# Editing a minibinder against ClpS

The target was the adaptor protein ClpS core domain-containing protein from Lentisphaerae bacterium RIFOXYA12_FULL_48_11.

Target sequence: MATISNNPAITVDISSAVKPEDMYQVILWNDDHNEAFFVVRCLMQVFNHDSPLAIKIMLEANNNGKAIAEVEGAESAKLHGEQMQSFGLTVTVEKI

Starting binder: FRLGSAKDNAEELQLLQSLVDDLDSIDDDGDDDDFEKARNKFKAKINEEGPSWSEETKKLLLEFLDLAIEEYRRRRRRA

Folding the sequences together gives this model.
């Protein structure tokens, strides 16, 4: 618990801020003004998801209020979250 | 999310969910008949439930159908 390793291939001390295992969830939130097909196309474009997966993510957000669009490293998650937000979608990025 | 004109779209999107579930259930050795059955089932449900749905909504649902079916077939036919 007190010691966390985050070097790419080896152990690093806990005083380092970045870990190889720091993964973030890009969370898509449901809204009542974006069209479902547009949401699917955005998911495909931003994350390179194929259409079945993009449809499942959209449906999960619609049915459950939110869905995980992707799990990725901090930089990618921030970039893709901002891209989705630029399309008008409600997206948050949260550390796992 | 909206599907076409704004209003309650839960039934329309639930139908799309059932399509994806049906396509996921087709085994690795499934063939074009299995996909065509899934397509025909979806179209039949649109006709049965959709008289009150707008034409824009029905068109979008059919575009989702084509998008989903083509990707599943592509996965199965890769050399």
């Amino acid at each position: 618990m007190a010691t966390i390793s985050n070097n790419p291939a080896i152990t690093v001390d806990i005083s380092s801020a970045v870990k190889p295992e720091d993964m973030y969830q890009v969370i898509l939130w449901n809204d009542d003004h974006n069209e479902a097909f547009f949401v699917v196309r955005c998911l495909m474009q931003v994350f390179n998801h194929d259409s079945p997966l993009a449809i499942k993510i959209m449906l999960e957000a619609n049915n459950n209020g939110k869905a995980i669009a992707e799990v990725e490293g901090a930089e990618s998650a921030k970039l893709h979250g901002e891209q989705m937000q630029s399309f008008g979608l409600t997206v948050t990025v949260e550390k796992i | 999310f909206r599907l076409g004109s704004a209003k309650d779209n839960a039934e329309e999107l639930q139908l799309l969910q059932s399509l994806v579930d049906d396509l996921d259930s087709i085994d690795d050795d499934g063939d074009d008949d299995d996909f065509e059955k899934a397509r025909n089932k979806f179209k039949a449900k649109i006709n049965e439930e959709g008289p009150s749905w707008s034409e824009e909504t029905k068109k979008l649902l059919l575009e989702f159908l084509d998008l989903a079916i083509e990707e599943y077939r592509r996965r199965r036919r890769r050399a």

All structures and binding outcomes here came from computation, and none was measured.

## Around the target's F37 and L59

Step 1 made the edit L60M in the binder's helix 3, and predicted binding was about unchanged. L60 had only grazed the target's F37, whereas the longer methionine rested against the ring. The extra contact brought no clear benefit, so the starting design remained the template, the best design so far and the base for the next edit.

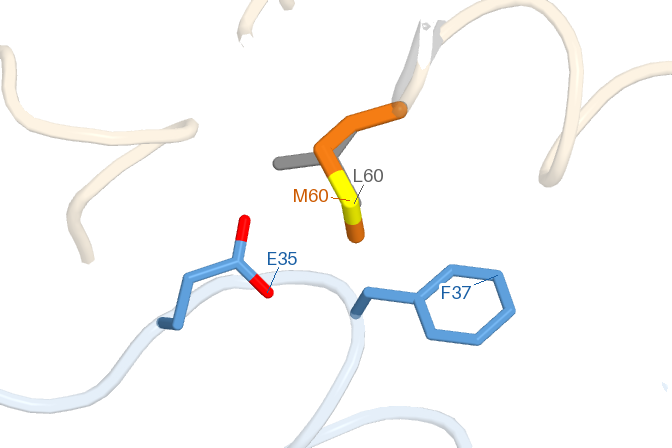
L60M beside target E35 and F37, with the old side chain in gray, the new one in orange and target residues in blue. Throughout, dashed lines are the polar contacts of just the one model drawn; the text follows the consensus of the predictions, so the two can differ.

In step 2, G4N in the binder's N-terminal loop decreased predicted affinity sharply. G4 had lain at the edge of the target's E35, and with asparagine the binder could not be placed reliably. Glycine allows backbone angles that other residues resist, so the loop may have needed that freedom or lacked room for a side chain. G4 was kept.

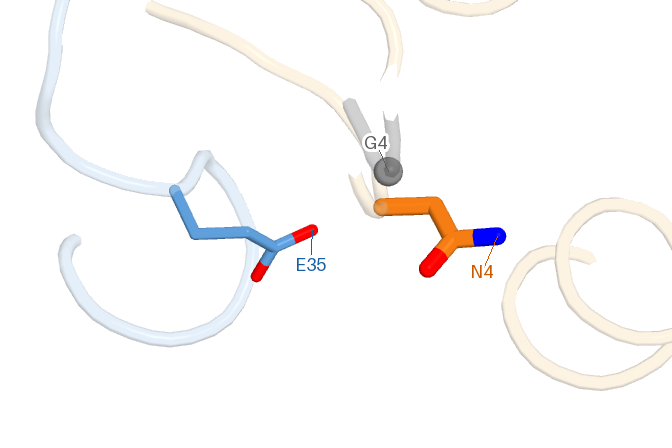
G4N near target E35.

Step 3, Q17H in helix 1, was predicted to impair binding. Histidine leaned on the target's L59 as glutamine had, but binder L16, F64 and L67 lost contact with target I55, M58 and F37, respectively. The stiffer ring may have nudged the binder out of its close fit, and the edit was dropped.

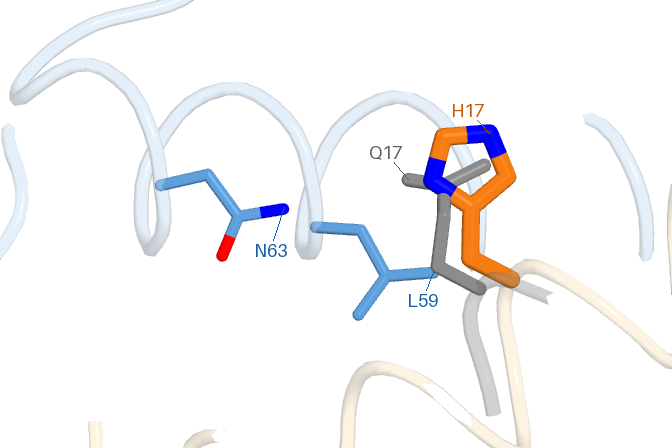
Q17H with target L59 and N63.

L67Q, step 4, gave a poorer predicted binder. In helix 3, L67 had nestled against the target's F37, M44 and S51, with a backbone hydrogen bond to S51, while glutamine merely brushed S51. Binder L13 gained target M58, but binder E63 lost F37, and F64 lost A36 and M58. A polar amide probably suited this oily patch badly, so leucine stayed.

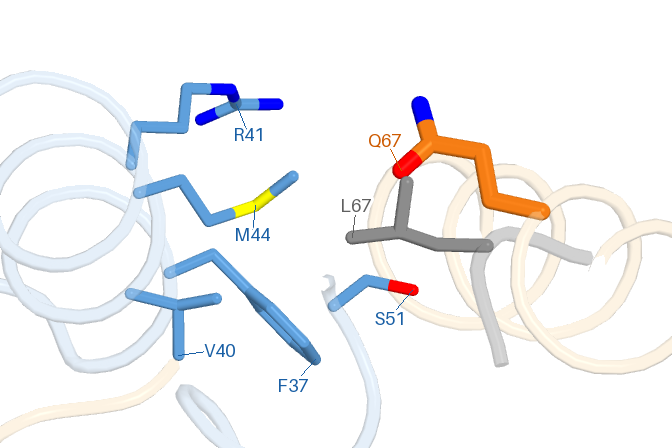
L67Q among target F37, V40, R41, M44 and S51.

Step 5 tried L60H, with little effect on predicted affinity. Histidine traded leucine's faint touch on target F37 for contact and a hydrogen bond with target E35. With leucine, methionine and histidine performing alike, position 60 appeared to be a tolerant rim site. The template was unchanged.

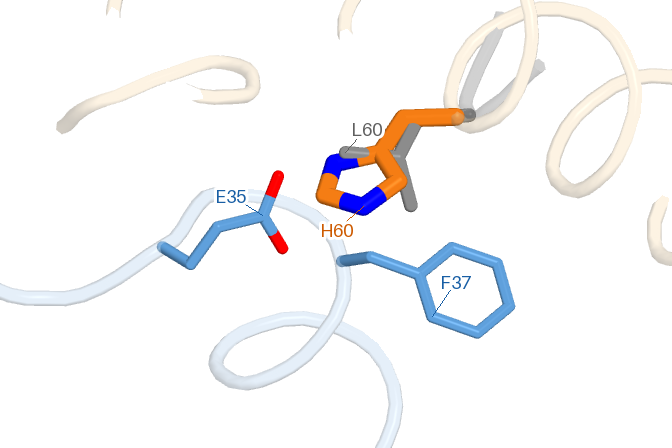
L60H with target E35 and F37.

With L16F in step 6, predicted binding was far weaker. L16, in helix 1, had lain against the target's I55 and L59, and the phenylalanine variant yielded no trustworthy bound structure. A broad, rigid ring was perhaps too much for a space that leucine already filled. The edit was discarded.

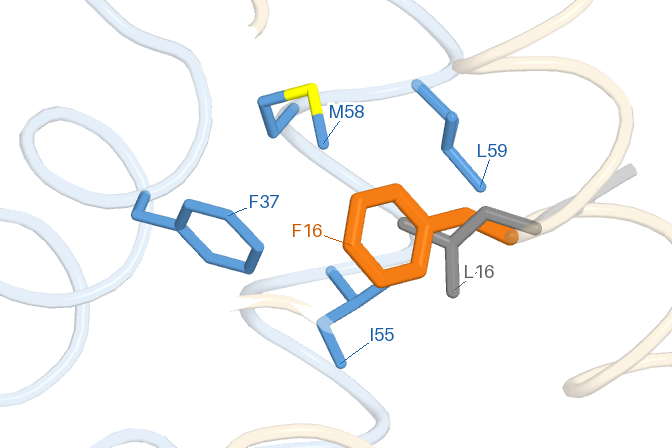
L16F near target F37, I55, M58 and L59.

## The N-terminal pocket and the interface rim

Step 7 introduced F1A, and predicted affinity decreased greatly. The binder's F1 had sat in a pocket formed by target L28, N30, D31, A36, V39, M58, A61 and N62, making backbone hydrogen bonds to N30, D31 and N62. Alanine held no lasting contact, and the binder adopted another pose, suggesting that the ring had anchored it. ClpS proteins are well known for recognizing bulky hydrophobic N-terminal residues. F1 was retained.

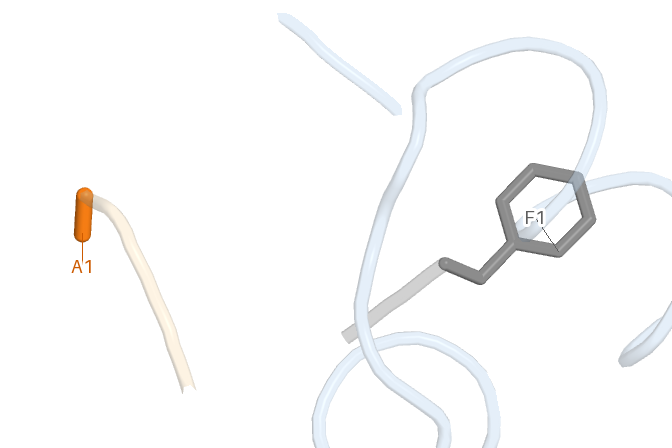
F1A, with the old binder laid onto the new pose and no target residue close enough to draw.

The L13M variant of step 8 was predicted to bind more tightly. In helix 1, L13 had reached only the target's L59, whereas methionine also met M58 and N62, both part of the F1 pocket. Its long, flexible side chain seemed to cover more of this surface, outweighing the loss of binder L16's contact with target I55. This variant became the template.

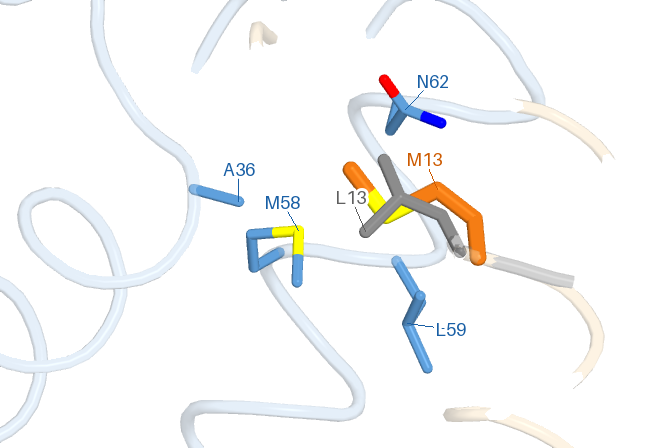
L13M with target A36, M58, L59 and N62.

Step 9, F1I, produced a much poorer predicted binder. Isoleucine preserved the backbone hydrogen bonds and touched target A36, M58 and N62, but no longer reached L28, V39 or A61. Binder R2 also stopped resting on target H33. Hydrophobicity alone was apparently insufficient, as the shorter, branched side chain left part of the pocket unfilled. The edit was set aside.

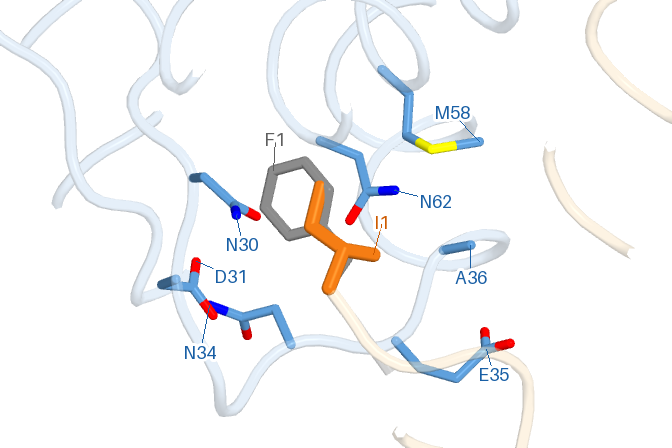
F1I among target N30, D31, N34, E35, A36, M58 and N62.

R75L in step 10 left predicted binding much as it was. Near the end of helix 3, arginine had formed a salt bridge with the target's D50, which leucine scarcely approached. Exposed salt bridges compete with water and often contribute little, which may explain the tolerance. The template kept R75.

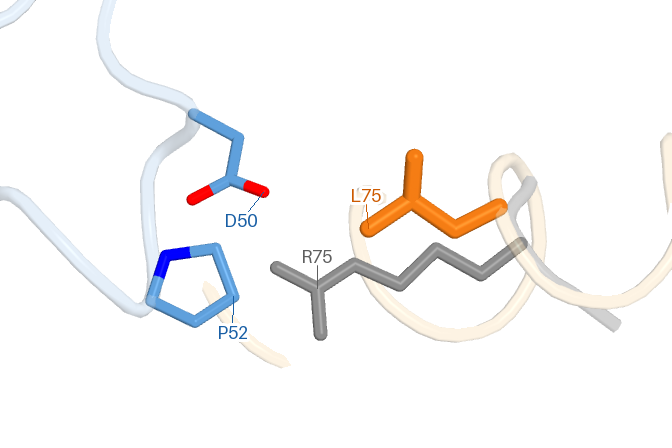
R75L beside target D50 and P52.

In step 11, F1H was predicted to weaken binding. The binder shifted to a different pose, with histidine outside the pocket and only skimming the target's E70. Though aromatic, histidine is smaller and more polar than phenylalanine, and probably matched the hydrophobic lining poorly. It was not carried forward.

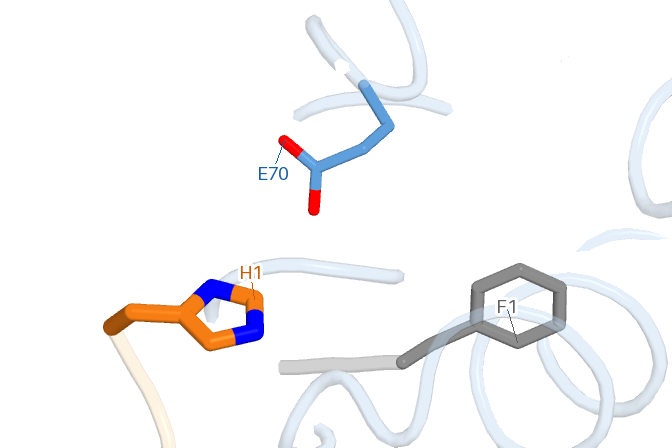
F1H near target E70, with the old binder laid onto the new pose.

## The target's D50 to K56 stretch and the binder's outer surface

Step 12 made E71D in helix 3, and predicted affinity increased. E71 had touched target D50 and P52, with its negative charge close to that of D50. Aspartate kept those contacts without the close approach of like charges, and hydrogen-bonded to S51, including its backbone. S51 begins a target helix, where free backbone NH groups welcome a carboxylate, so the shorter side chain plausibly acted as a cap. The edit joined M13 in the template.

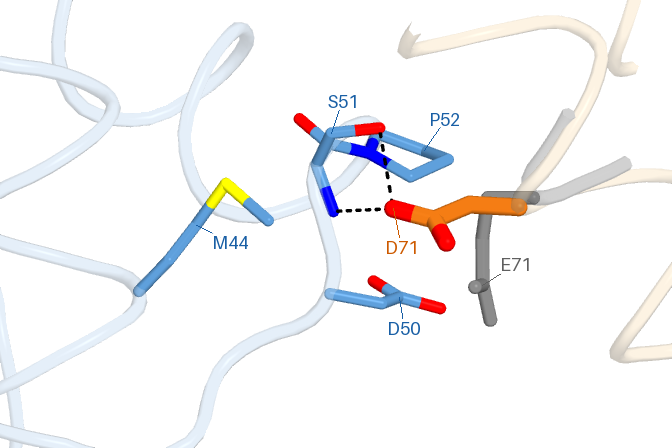
E71D with target M44, D50, S51 and P52.

D71N followed in step 13 and was predicted to bind far more weakly. Asparagine retained the hydrogen bonds and lay against target S51, but lost D50 and P52. Those changes alone hardly explained so large a drop. Since the two side chains are nearly the same shape, the site probably favored a negative charge, provided it was held at aspartate's reach. D71 stayed.

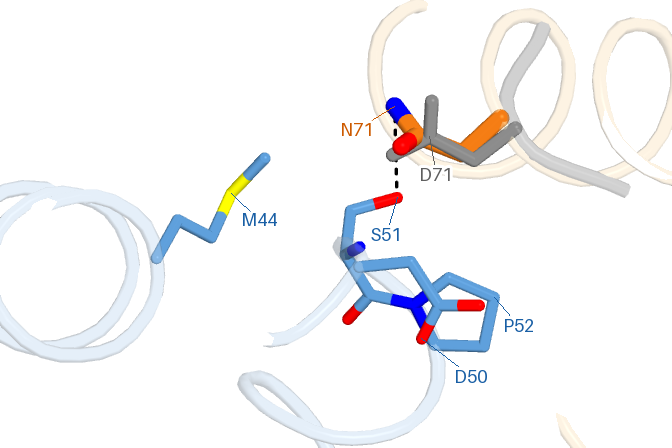
D71N with target M44, D50, S51 and P52.

Step 14, A68L in helix 3, was predicted to improve binding. Alanine had fallen just short of the target's S51, P52 and I55, while leucine settled against P52 and I55, likely filling a hydrophobic gap. Elsewhere, binder L60 gained contact with target F37, and binder V20 lost I55. L68 was added to the template.

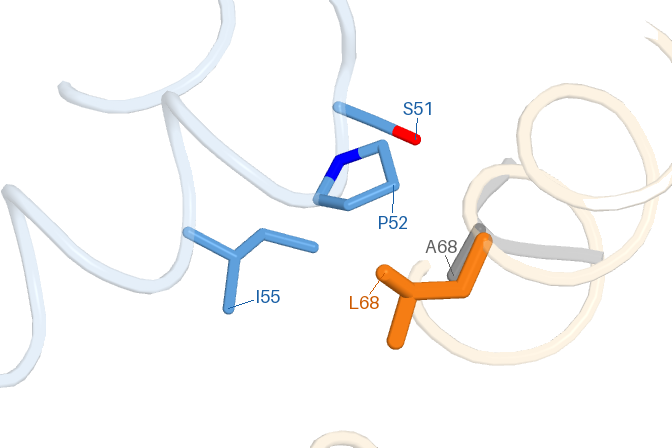
A68L beside target S51, P52 and I55.

S52G, in a binder loop, made no appreciable difference to predicted affinity in step 15. Neither serine nor glycine had a persistent contact with the target, and the loop seemed to tolerate the added flexibility. The template stood.

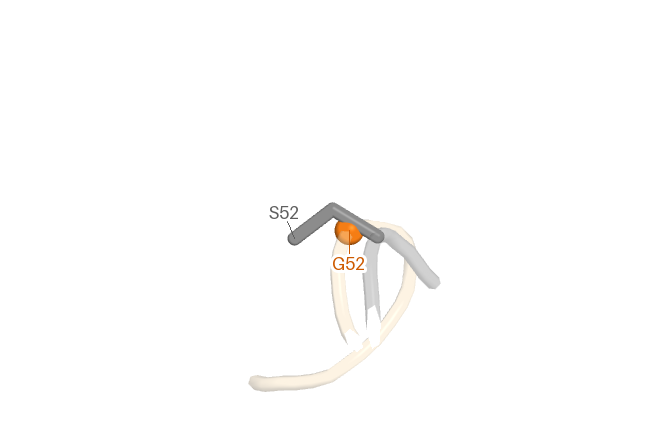
Binder edit S52G, with no target residue close enough to draw.

After D24E in step 16, predicted binding was weaker. Both acids, at this helix 1 position, formed a salt bridge with the target's K56, but in the variant binder D71 lost contact with target D50. The longer glutamate may have shifted the binder slightly, although the contacts gave no firm explanation. Aspartate was kept.

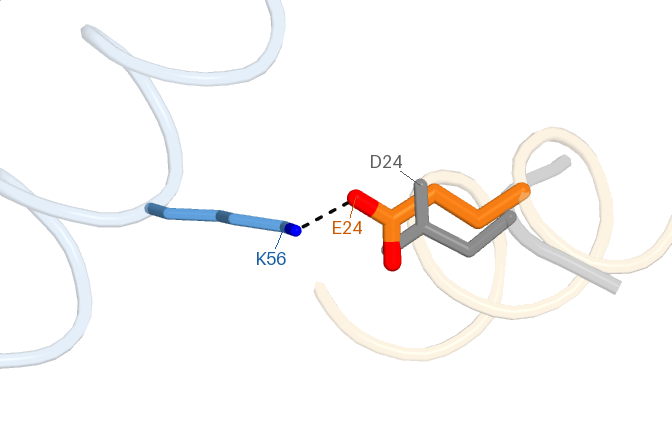
D24E with target K56.

## The binder's N-terminus and helices 2 and 3

Step 17 tested F1K, which was predicted to impair binding severely. Phenylalanine's pocket contacts gave way to a prediction too uncertain to interpret. Lysine offered length but no ring, and burying its charge among target L28, V39 and M58 would presumably have been costly. F1 remained in place.

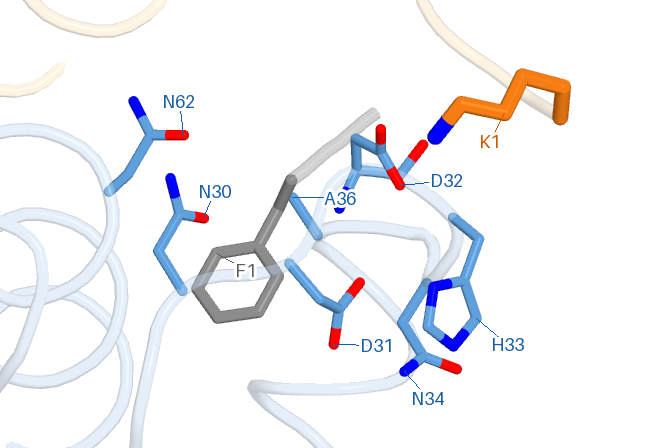
F1K laid onto the earlier design's pose, with target N30, D31, D32, H33, N34, A36 and N62.

In step 18, K41E in helix 2 gave a predicted affinity similar to the template's. Neither residue engaged the target in a sustained way, which probably explained why even a charge reversal mattered so little. The edit was not adopted.

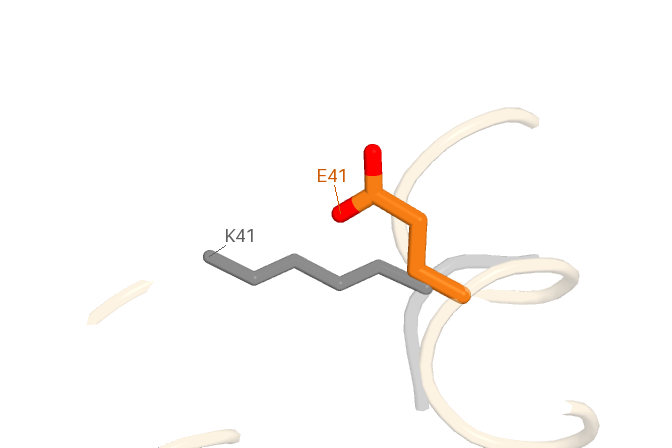
Binder edit K41E, with no target residue close enough to draw.

Step 19, L68I, decreased predicted affinity. Isoleucine met the target's P52 and I55 just as leucine had, so the contacts did not account for the result. Its branch next to the backbone may have fitted the gap, or the binder's helix, less comfortably. Leucine was retained.

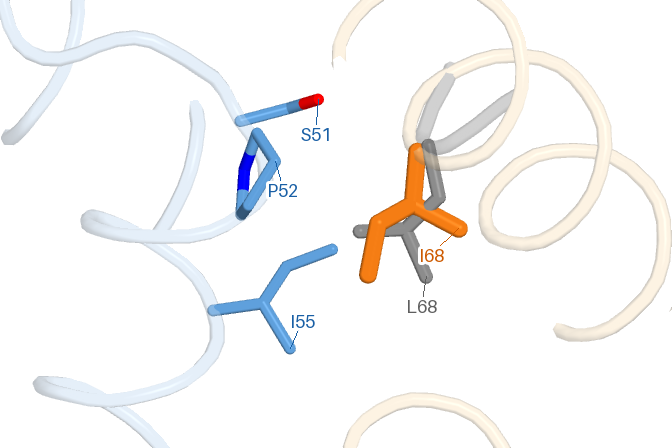
L68I beside target S51, P52 and I55.

## The whole interface

The best design was the template from step 14, carrying L13M, A68L and E71D. It was predicted to bind far more tightly than the starting design, and its interface was modelled with confidence.

Final binder: FRLGSAKDNAEEMQLLQSLVDDLDSIDDDGDDDDFEKARNKFKAKINEEGPSWSEETKKLLLEFLDLLIEDYRRRRRRA

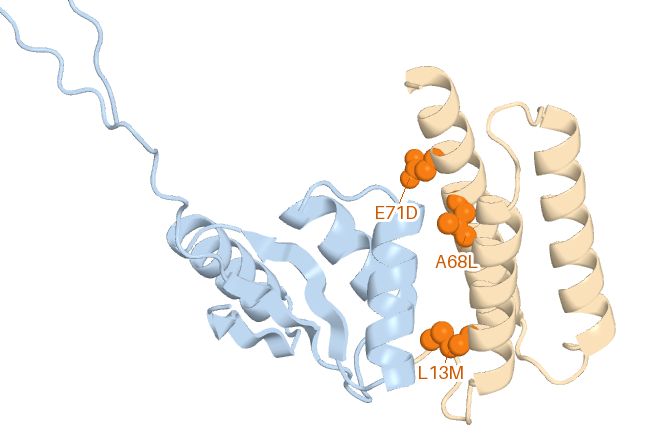
The final complex, with the target in pale blue, the binder in pale orange and side chains that differ from the start as orange spheres.

The predictions favor a binder that begins with phenylalanine, its ring filling the pocket lined by target L28, V39, M58 and A61 and its backbone bonded to N30, D31 and N62. Alanine, isoleucine, histidine and lysine all fared worse there. Binder R2 extends the backbone bonding to target N34 and A36, and glycine is preferred to asparagine at position 4.

Beside the pocket, the predictions favor closely fitted hydrophobic side chains. In helix 1, these are M13 against target M58, L59 and N62, and L16 against I55 and L59. In helix 3, they are L67 against target F37 and M44, and L68 against P52 and I55. Binder F64 also covers this surface, though it was never varied.

At the polar edge, short acids are favored, with binder D71 at target S51 and binder D24 at target K56. Binder positions 41, 52, 60 and 75 tolerated the edits tried. The changes to avoid, by these predictions, are bulky or stiff rings at 16 and 17, a polar side chain at 67, alanine or isoleucine at 68, a longer acid at 24 or 71, and loss of the charge at 71.